Researcher: The target is a NifU family protein from Actinomycetes, possibly a single domain of it. Its sequence: MSTVDTTGQQTPAGDDQQVDEALQGLRDVLAADGYVLGWSRQGDAELVVQVAAGEGACEDCLVPETVMHAILTDALTSTPYSVARVELPAGAK

The starting binder is a nanobody, numbered sequentially rather than by an antibody scheme: DVQLQASGGGSVQAGGSLRLSCVASQNSGPITYSGWYRQVPGSQRERVALIFGRVSYSAGSVEGRFTISRDNAKNSIYLQMNNLKPEDSAVYYCRALIDDLYWGQGTQVTVSS

A model of the two together, with the target as the first chain:
Amino acid sequence: MSTVDTTGQQTPAGDDQQVDEALQGLRDVLAADGYVLGWSRQGDAELVVQVAAGEGACEDCLVPETVMHAILTDALTSTPYSVARVELPAGAK
Amino acid sequence: DVQLQASGGGSVQAGGSLRLSCVASQNSGPITYSGWYRQVPGSQRERVALIFGRVSYSAGSVEGRFTISRDNAKNSIYLQMNNLKPEDSAVYYCRALIDDLYWGQGTQVTVSS
């Protein structure tokens, strides 16, 4: 029998909005360069952040993974979340 | 309405330096993303440097020769370009995220060998 009728996490929707708000600026910049930013939760307070290339993506506009990780970590400073890893588009080396 | 005014381009011999400036309209609000881009005819625009939040980055293509900085009190973004090479010749554009994402007009940089 579950201990809570919907989930054990009464704030996940609020936490998701907090993450989306914190990342909105980066999402806008990436979208302007043709990239789509997504994220998923891994564990309690860690995110896996995905960046996917859309049509017309600016190949010379992506930063290295370590820099993207730093940008994401800085953007999430006001939240309880950290970044477990960043997944960049296929072909990024 | 927000406007970005870029300046500081010009002609310089290889090995020289230039400093580009980009000033946002007064009362535009805080700048949360700043980027400098360059473009040669027939190619896509390349980002050579950025500041997002407290993180700054210069592209590997400029090999540590370019430094981006920001002065929020002056609503200004700068690009210090040192040890310039002919391949740095391009039109340079600033970009800033404020309440929306804006481009400045281009400023030409020409480096002669």

Where does it sit?

Modeller: Across the target's helical residues between Gly25 and Asp33 and between Val67 and Thr77, and a loop from Cys58 to Pro64. All structures and changes in binding here are predicted, not measured. Each round mutates the reference, the best binder so far.

Researcher: What do Val55Ile, Tyr57Arg and Leu97Phe do?

Modeller: They bring a large predicted loss, with no reliable pose. In the reference, Val55 meets the target's Ala70, Ile71 and Asp74, Tyr57 covers its Val63, Pro64 and Val67, and Leu97 touches its Gly25. Charge or added bulk may suit these mostly nonpolar surfaces poorly.

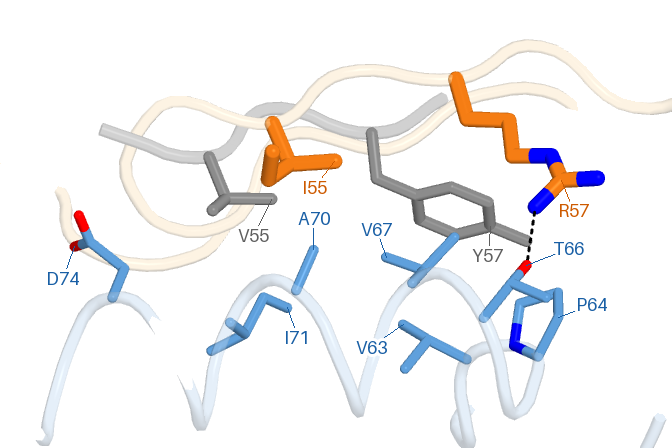
Val55Ile and Tyr57Arg near the target's Val63, Val67 and Ile71, with old side chains gray, new ones orange and target residues blue. Each close-up shows one of several predicted models, with close polar atoms joined by dashes; the discussion ignores those that don't recur across predictions.

Researcher: And Tyr33Glu, Asp99Asn and Leu101Glu?

Modeller: The set is predicted to be harmful, and its placement is uncertain. Tyr33 and Leu101 both rest against the target's Val29, while Asp99 has no lasting partner. Two new carboxylates around a valine may be costly.

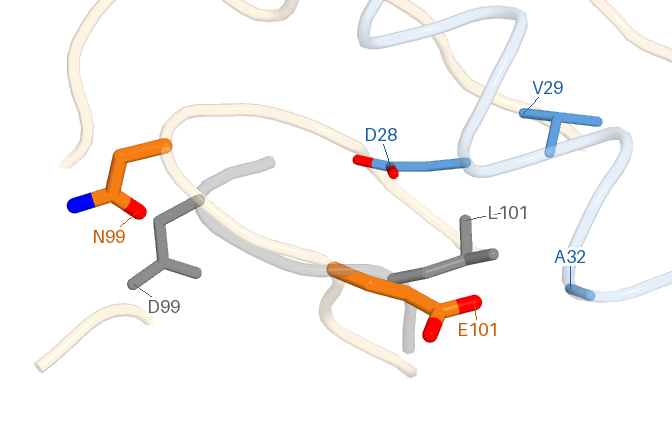
Leu101Glu and Asp99Asn near the target's Asp28, Val29 and Ala32.

Researcher: What about Tyr33Glu with Phe52Met and Ser56Thr?

Modeller: This is predicted to be helpful and becomes the reference. Glu33 still touches the target's Val29, though Leu101 no longer does. Met52 keeps phenylalanine's contacts with the target's Gly25, Leu26 and Ile71, and position 56 stays unengaged. Flexible methionine might fit better, but no mutation can be credited alone.

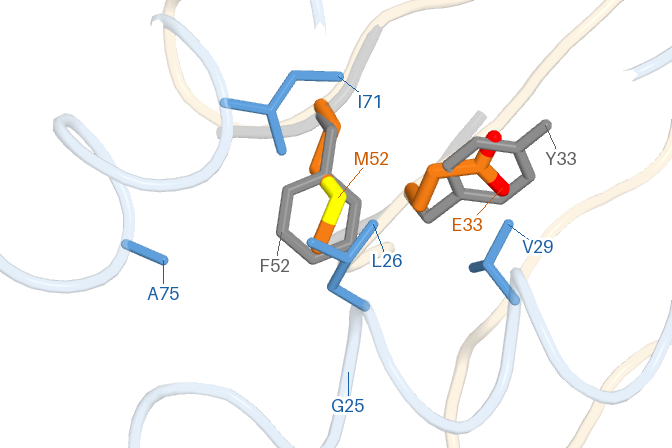
Phe52Met and Tyr33Glu by the target's Gly25, Leu26, Val29 and Ile71.

Researcher: Arg54Tyr, Val55Leu and Tyr57Ser?

Modeller: A large predicted loss, without a dependable pose. Arg54 forms a salt bridge with the target's Asp74 and hydrogen bonds to Asp74 and Thr77. Tyrosine cannot supply that charge, leucine reshapes the Val55 contact, and serine removes the ring at 57.

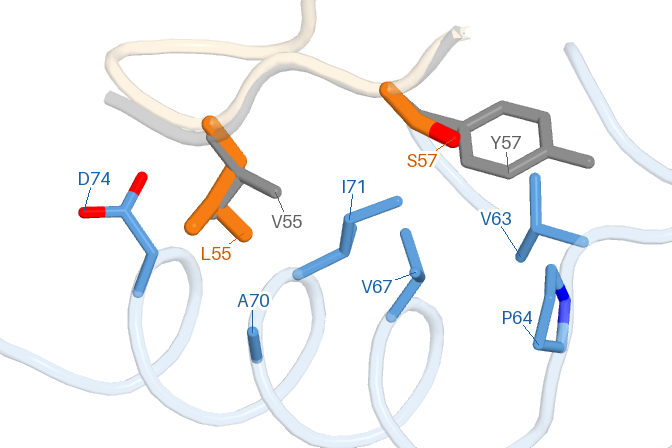
Tyr57Ser and Val55Leu, overlaid on the reference's pose, near the target's Val63, Val67 and Ile71.

Researcher: Glu33Gly alone?

Modeller: It is predicted to be very harmful. Position 33 and Leu97 both lose the target's Val29, although Leu101 regains it. Glutamate's side chain probably helps cover that valine, and glycine may also loosen CDR1.

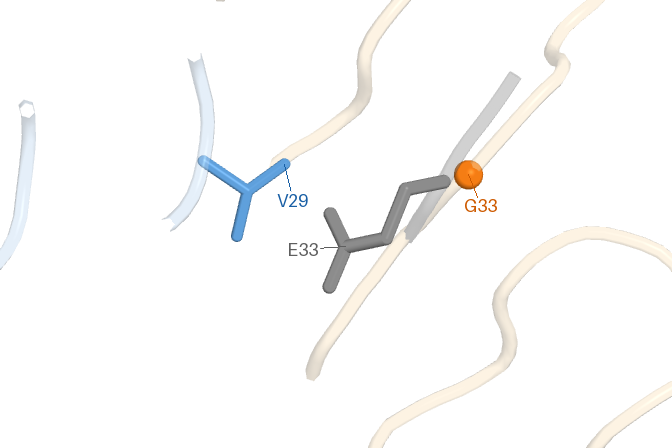
Glu33Gly beside the target's Val29.

Researcher: How do Val55Thr, Arg95Tyr and Leu101Thr fare?

Modeller: The predicted loss is large, and no pose is trustworthy. Arg95 gives up the charge that pairs with the target's Asp33. The threonines add polarity where Val55 meets the target's Ala70 and Ile71 and where Leu101 now meets its Ala32.

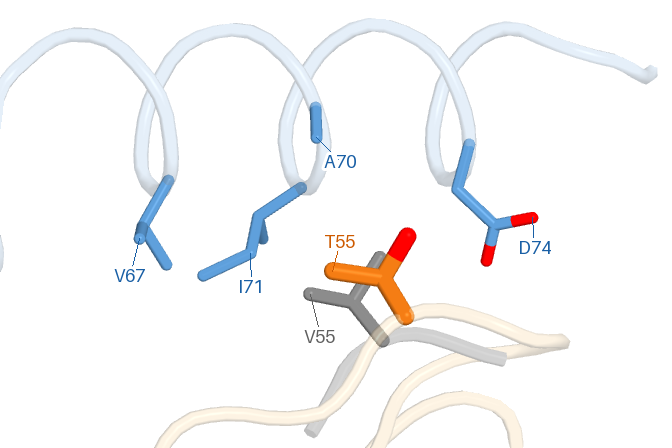
Val55Thr near the target's Val67, Ala70, Ile71 and Asp74.

Researcher: Thr32Ile, Thr56Ser and Asp100Gly?

Modeller: A predicted gain, and all are carried forward. The binder's residue 32 only grazes the target's Gly25 before and after, and neither 56 nor 100 has a steady partner. The contacts don't explain it, though removing an aspartate could ease repulsion from this acidic site.

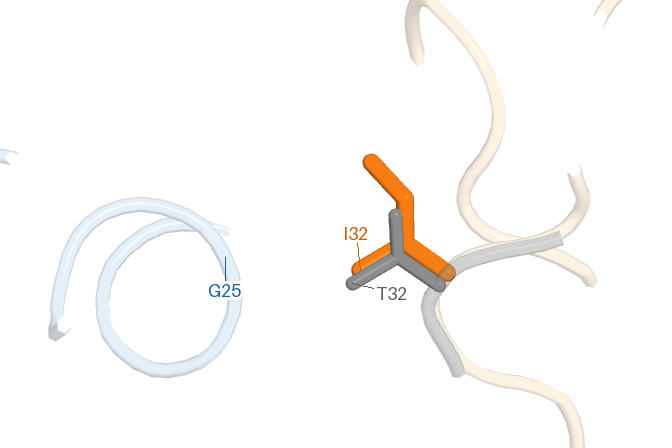
Thr32Ile beside the target's Gly25.

Researcher: What does Val55Pro do?

Modeller: Proline is predicted to be very harmful, leaving the binder's position unresolved. Valine lies against the target's Ala70 and Ile71. Proline is also nonpolar, but it restricts the backbone and lacks an amide hydrogen, so it may distort CDR2.

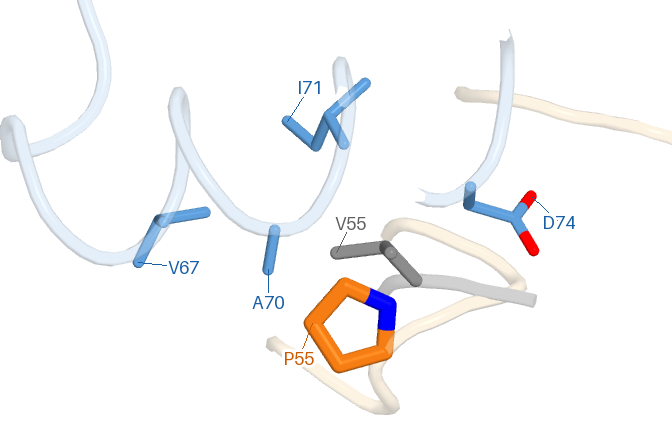
Val55Pro near the target's Ala70, Ile71 and Asp74.

Researcher: And Gly53Thr?

Modeller: That gives a large predicted loss. Either residue just brushes the target's Asp74, but Met52 loses the target's Gly25 and Leu26, and Leu50 loses its Val63, while Leu101 picks up its Val29. Glycine may permit a loop shape that seats its neighbours.

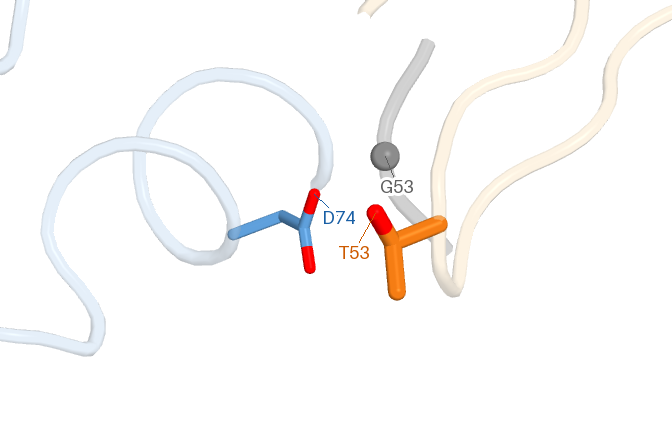
Gly53Thr beside the target's Asp74.

Researcher: Leu50Glu, Leu97Gly and Leu101Lys?

Modeller: Together they are predicted to be very harmful, with no credible pose. In the reference, Leu50 touches the target's Val63, Leu97 spans its Gly25, Asp28 and Val29, and Leu101 meets its Ala32. Swapping these leucines for charges or glycine probably strips away nonpolar contact.

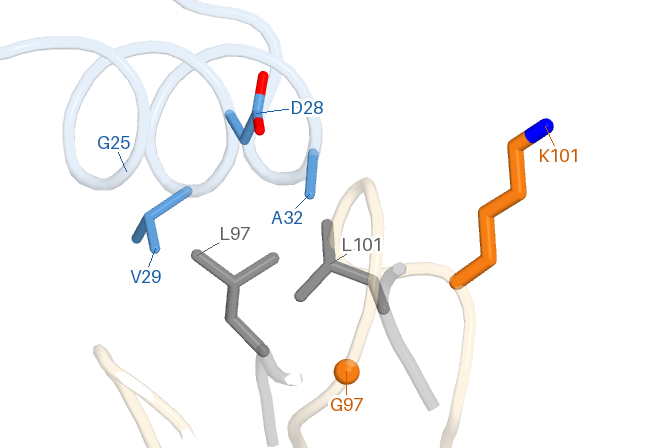
Leu97Gly and Leu101Lys, overlaid on the reference's pose, near the target's Gly25, Asp28, Val29 and Ala32.

Researcher: What about Ile32Thr, Glu33Val and Leu97Thr?

Modeller: Another large predicted loss, and the placement is unclear. Ile32 is marginal to the interface, but Glu33 and Leu97 both reach the target's Val29. Shorter, beta-branched replacements may fall short of it.

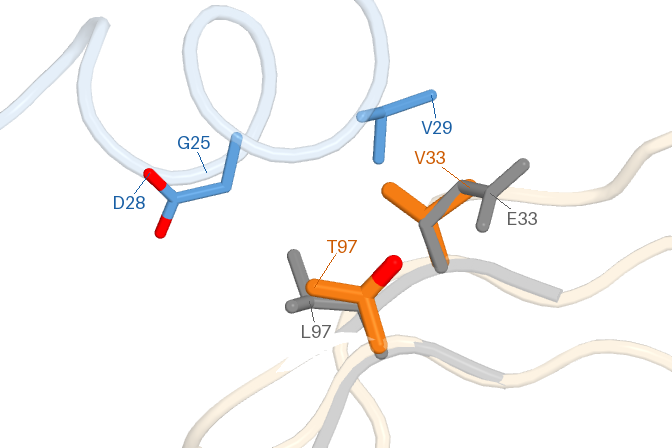
Leu97Thr and Glu33Val, overlaid on the reference's pose, near the target's Gly25, Asp28 and Val29.

Researcher: Tyr57Ile, Arg95Leu and Leu101Ile?

Modeller: These are predicted to be very harmful and yield no settled pose. The ring over the target's Val63, Pro64 and Val67 goes, as does the salt bridge to its Asp33, and the side chain by its Ala32 changes shape. Hydrophobicity alone seems insufficient.

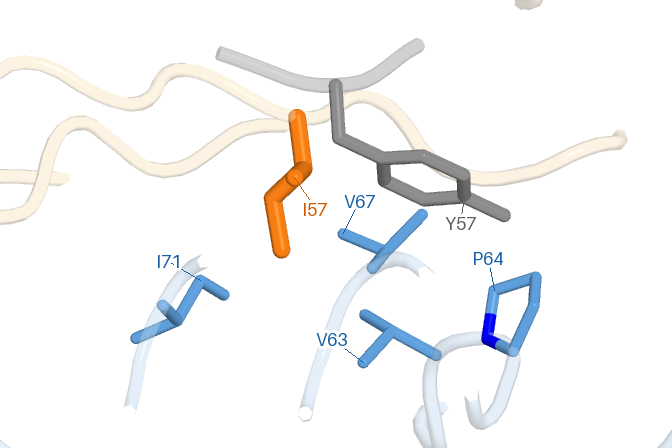
Tyr57Ile near the target's Val63, Pro64 and Val67.

Researcher: Tyr57Trp by itself?

Modeller: Tryptophan is predicted to be helpful and enters the reference. It covers the same target residues, Val63, Pro64 and Val67, and its broader ring plausibly buries them better. The framework's Tyr37 also gains a hydrogen bond to the target's Asp33, while Leu50 leaves Val63.

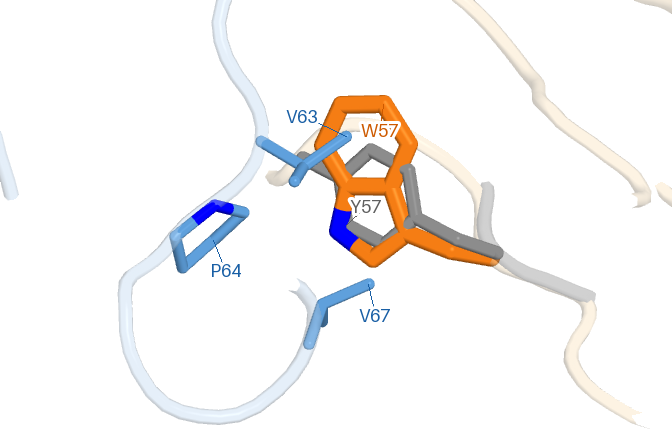
Tyr57Trp against the target's Val63, Pro64 and Val67.

Researcher: And Glu33Tyr, restoring the starting residue?

Modeller: The reversal causes a large predicted loss, with no reliable pose. Glu33 touches the target's Val29, as tyrosine does in the starting design, so the old contacts don't explain it. The ring may no longer fit alongside the accumulated mutations.

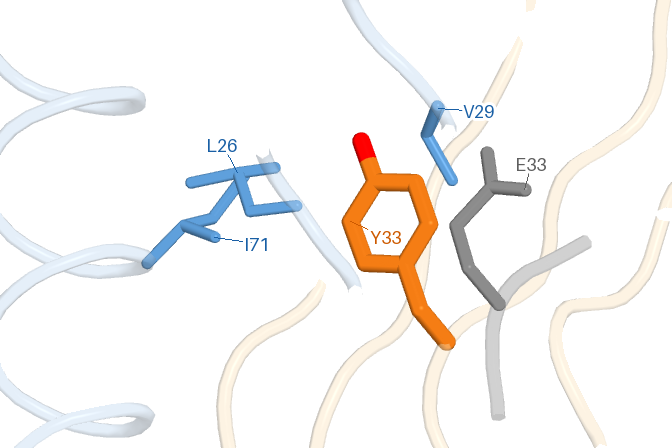
Glu33Tyr near the target's Leu26, Val29 and Ile71.

Researcher: Leu50Tyr, Met52Ile and Val55Ala?

Modeller: They are predicted to be very harmful, and the complex is poorly defined. All three positions now meet the target's Ile71, and Met52 also reaches its Gly25 and Leu26. Enlarging, branching and shortening them at once may spoil a close fit.

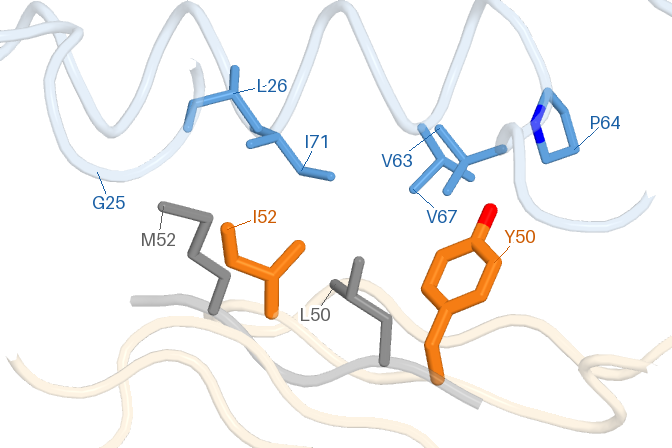
Met52Ile and Leu50Tyr near the target's Gly25, Leu26 and Ile71.

Researcher: Trp57Asp, Ser58Tyr and Leu101Ser?

Modeller: The result is a large predicted loss, without a convincing pose. Aspartate puts a small charged group where tryptophan covers the target's Val63, Pro64 and Val67, and serine shortens the reach toward its Ala32. The binder's Ser58 has no steady contact to lose.

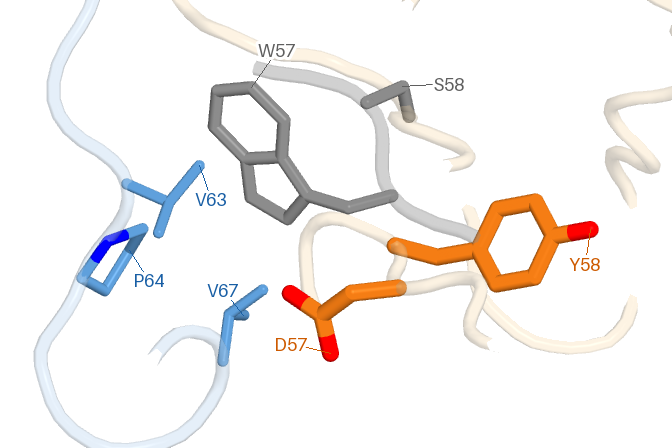
Trp57Asp and Ser58Tyr near the target's Val63, Pro64 and Val67.

Researcher: Glu33Leu, Val55Phe and Trp57Tyr?

Modeller: This combination is predicted to be very harmful, its placement again uncertain. Tyrosine undoes the gain at 57, leucine replaces glutamate at the target's Val29, and phenylalanine may crowd its Ala70 and Ile71. Their shares cannot be separated.

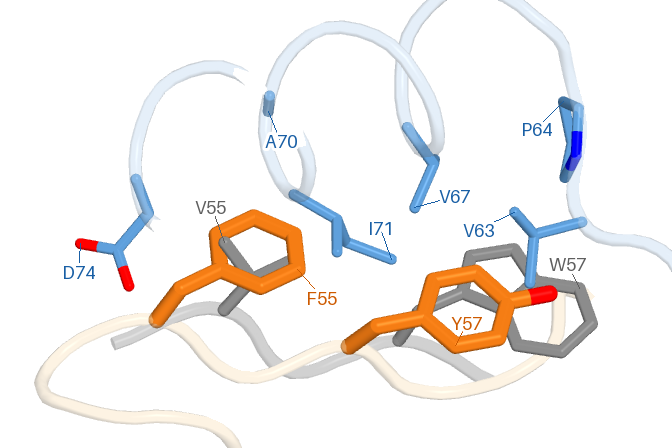
Trp57Tyr and Val55Phe near the target's Val63, Val67, Ala70 and Ile71.

Researcher: Which design comes out best?

Modeller: The one carrying Thr32Ile, Tyr33Glu, Phe52Met, Tyr57Trp and Asp100Gly, a large predicted gain over the start with a confidently modelled interface. Its sequence: DVQLQASGGGSVQAGGSLRLSCVASQNSGPIIESGWYRQVPGSQRERVALIMGRVSWSAGSVEGRFTISRDNAKNSIYLQMNNLKPEDSAVYYCRALIDGLYWGQGTQVTVSS

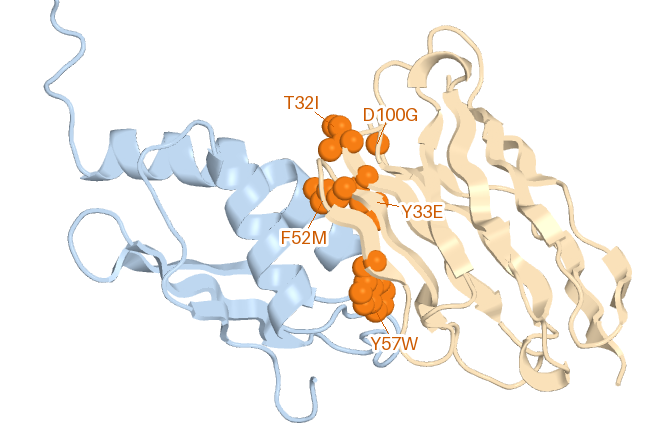
The whole final complex, with the target pale blue, the binder pale orange and side chains that differ from the start as orange spheres.

Researcher: So what does this target want from a binder?

Modeller: The predictions favor close nonpolar contact flanked by complementary charges. That means a broad aromatic at 57, preferably tryptophan, over the target's Val63, Pro64 and Val67, with Leu50, Met52 and a compact Val55 around its Ile71. Glu33 and Leu97 cover the target's Val29, and Leu101 its Ala32. Arg54 pairs with the target's Asp74, and Arg47 and Arg95 with its Asp33. The framework's Tyr37, Glu46 and Arg47, never mutated, meet the target's loop at Asp60 and Cys61.

Single mutations argue against threonine for Gly53, proline at 55 and, in these backgrounds, glycine or tyrosine at 33. Removing Arg54 or Arg95, or making the contacting leucines small or charged, also looks unfavorable, though that evidence comes only from combined mutations.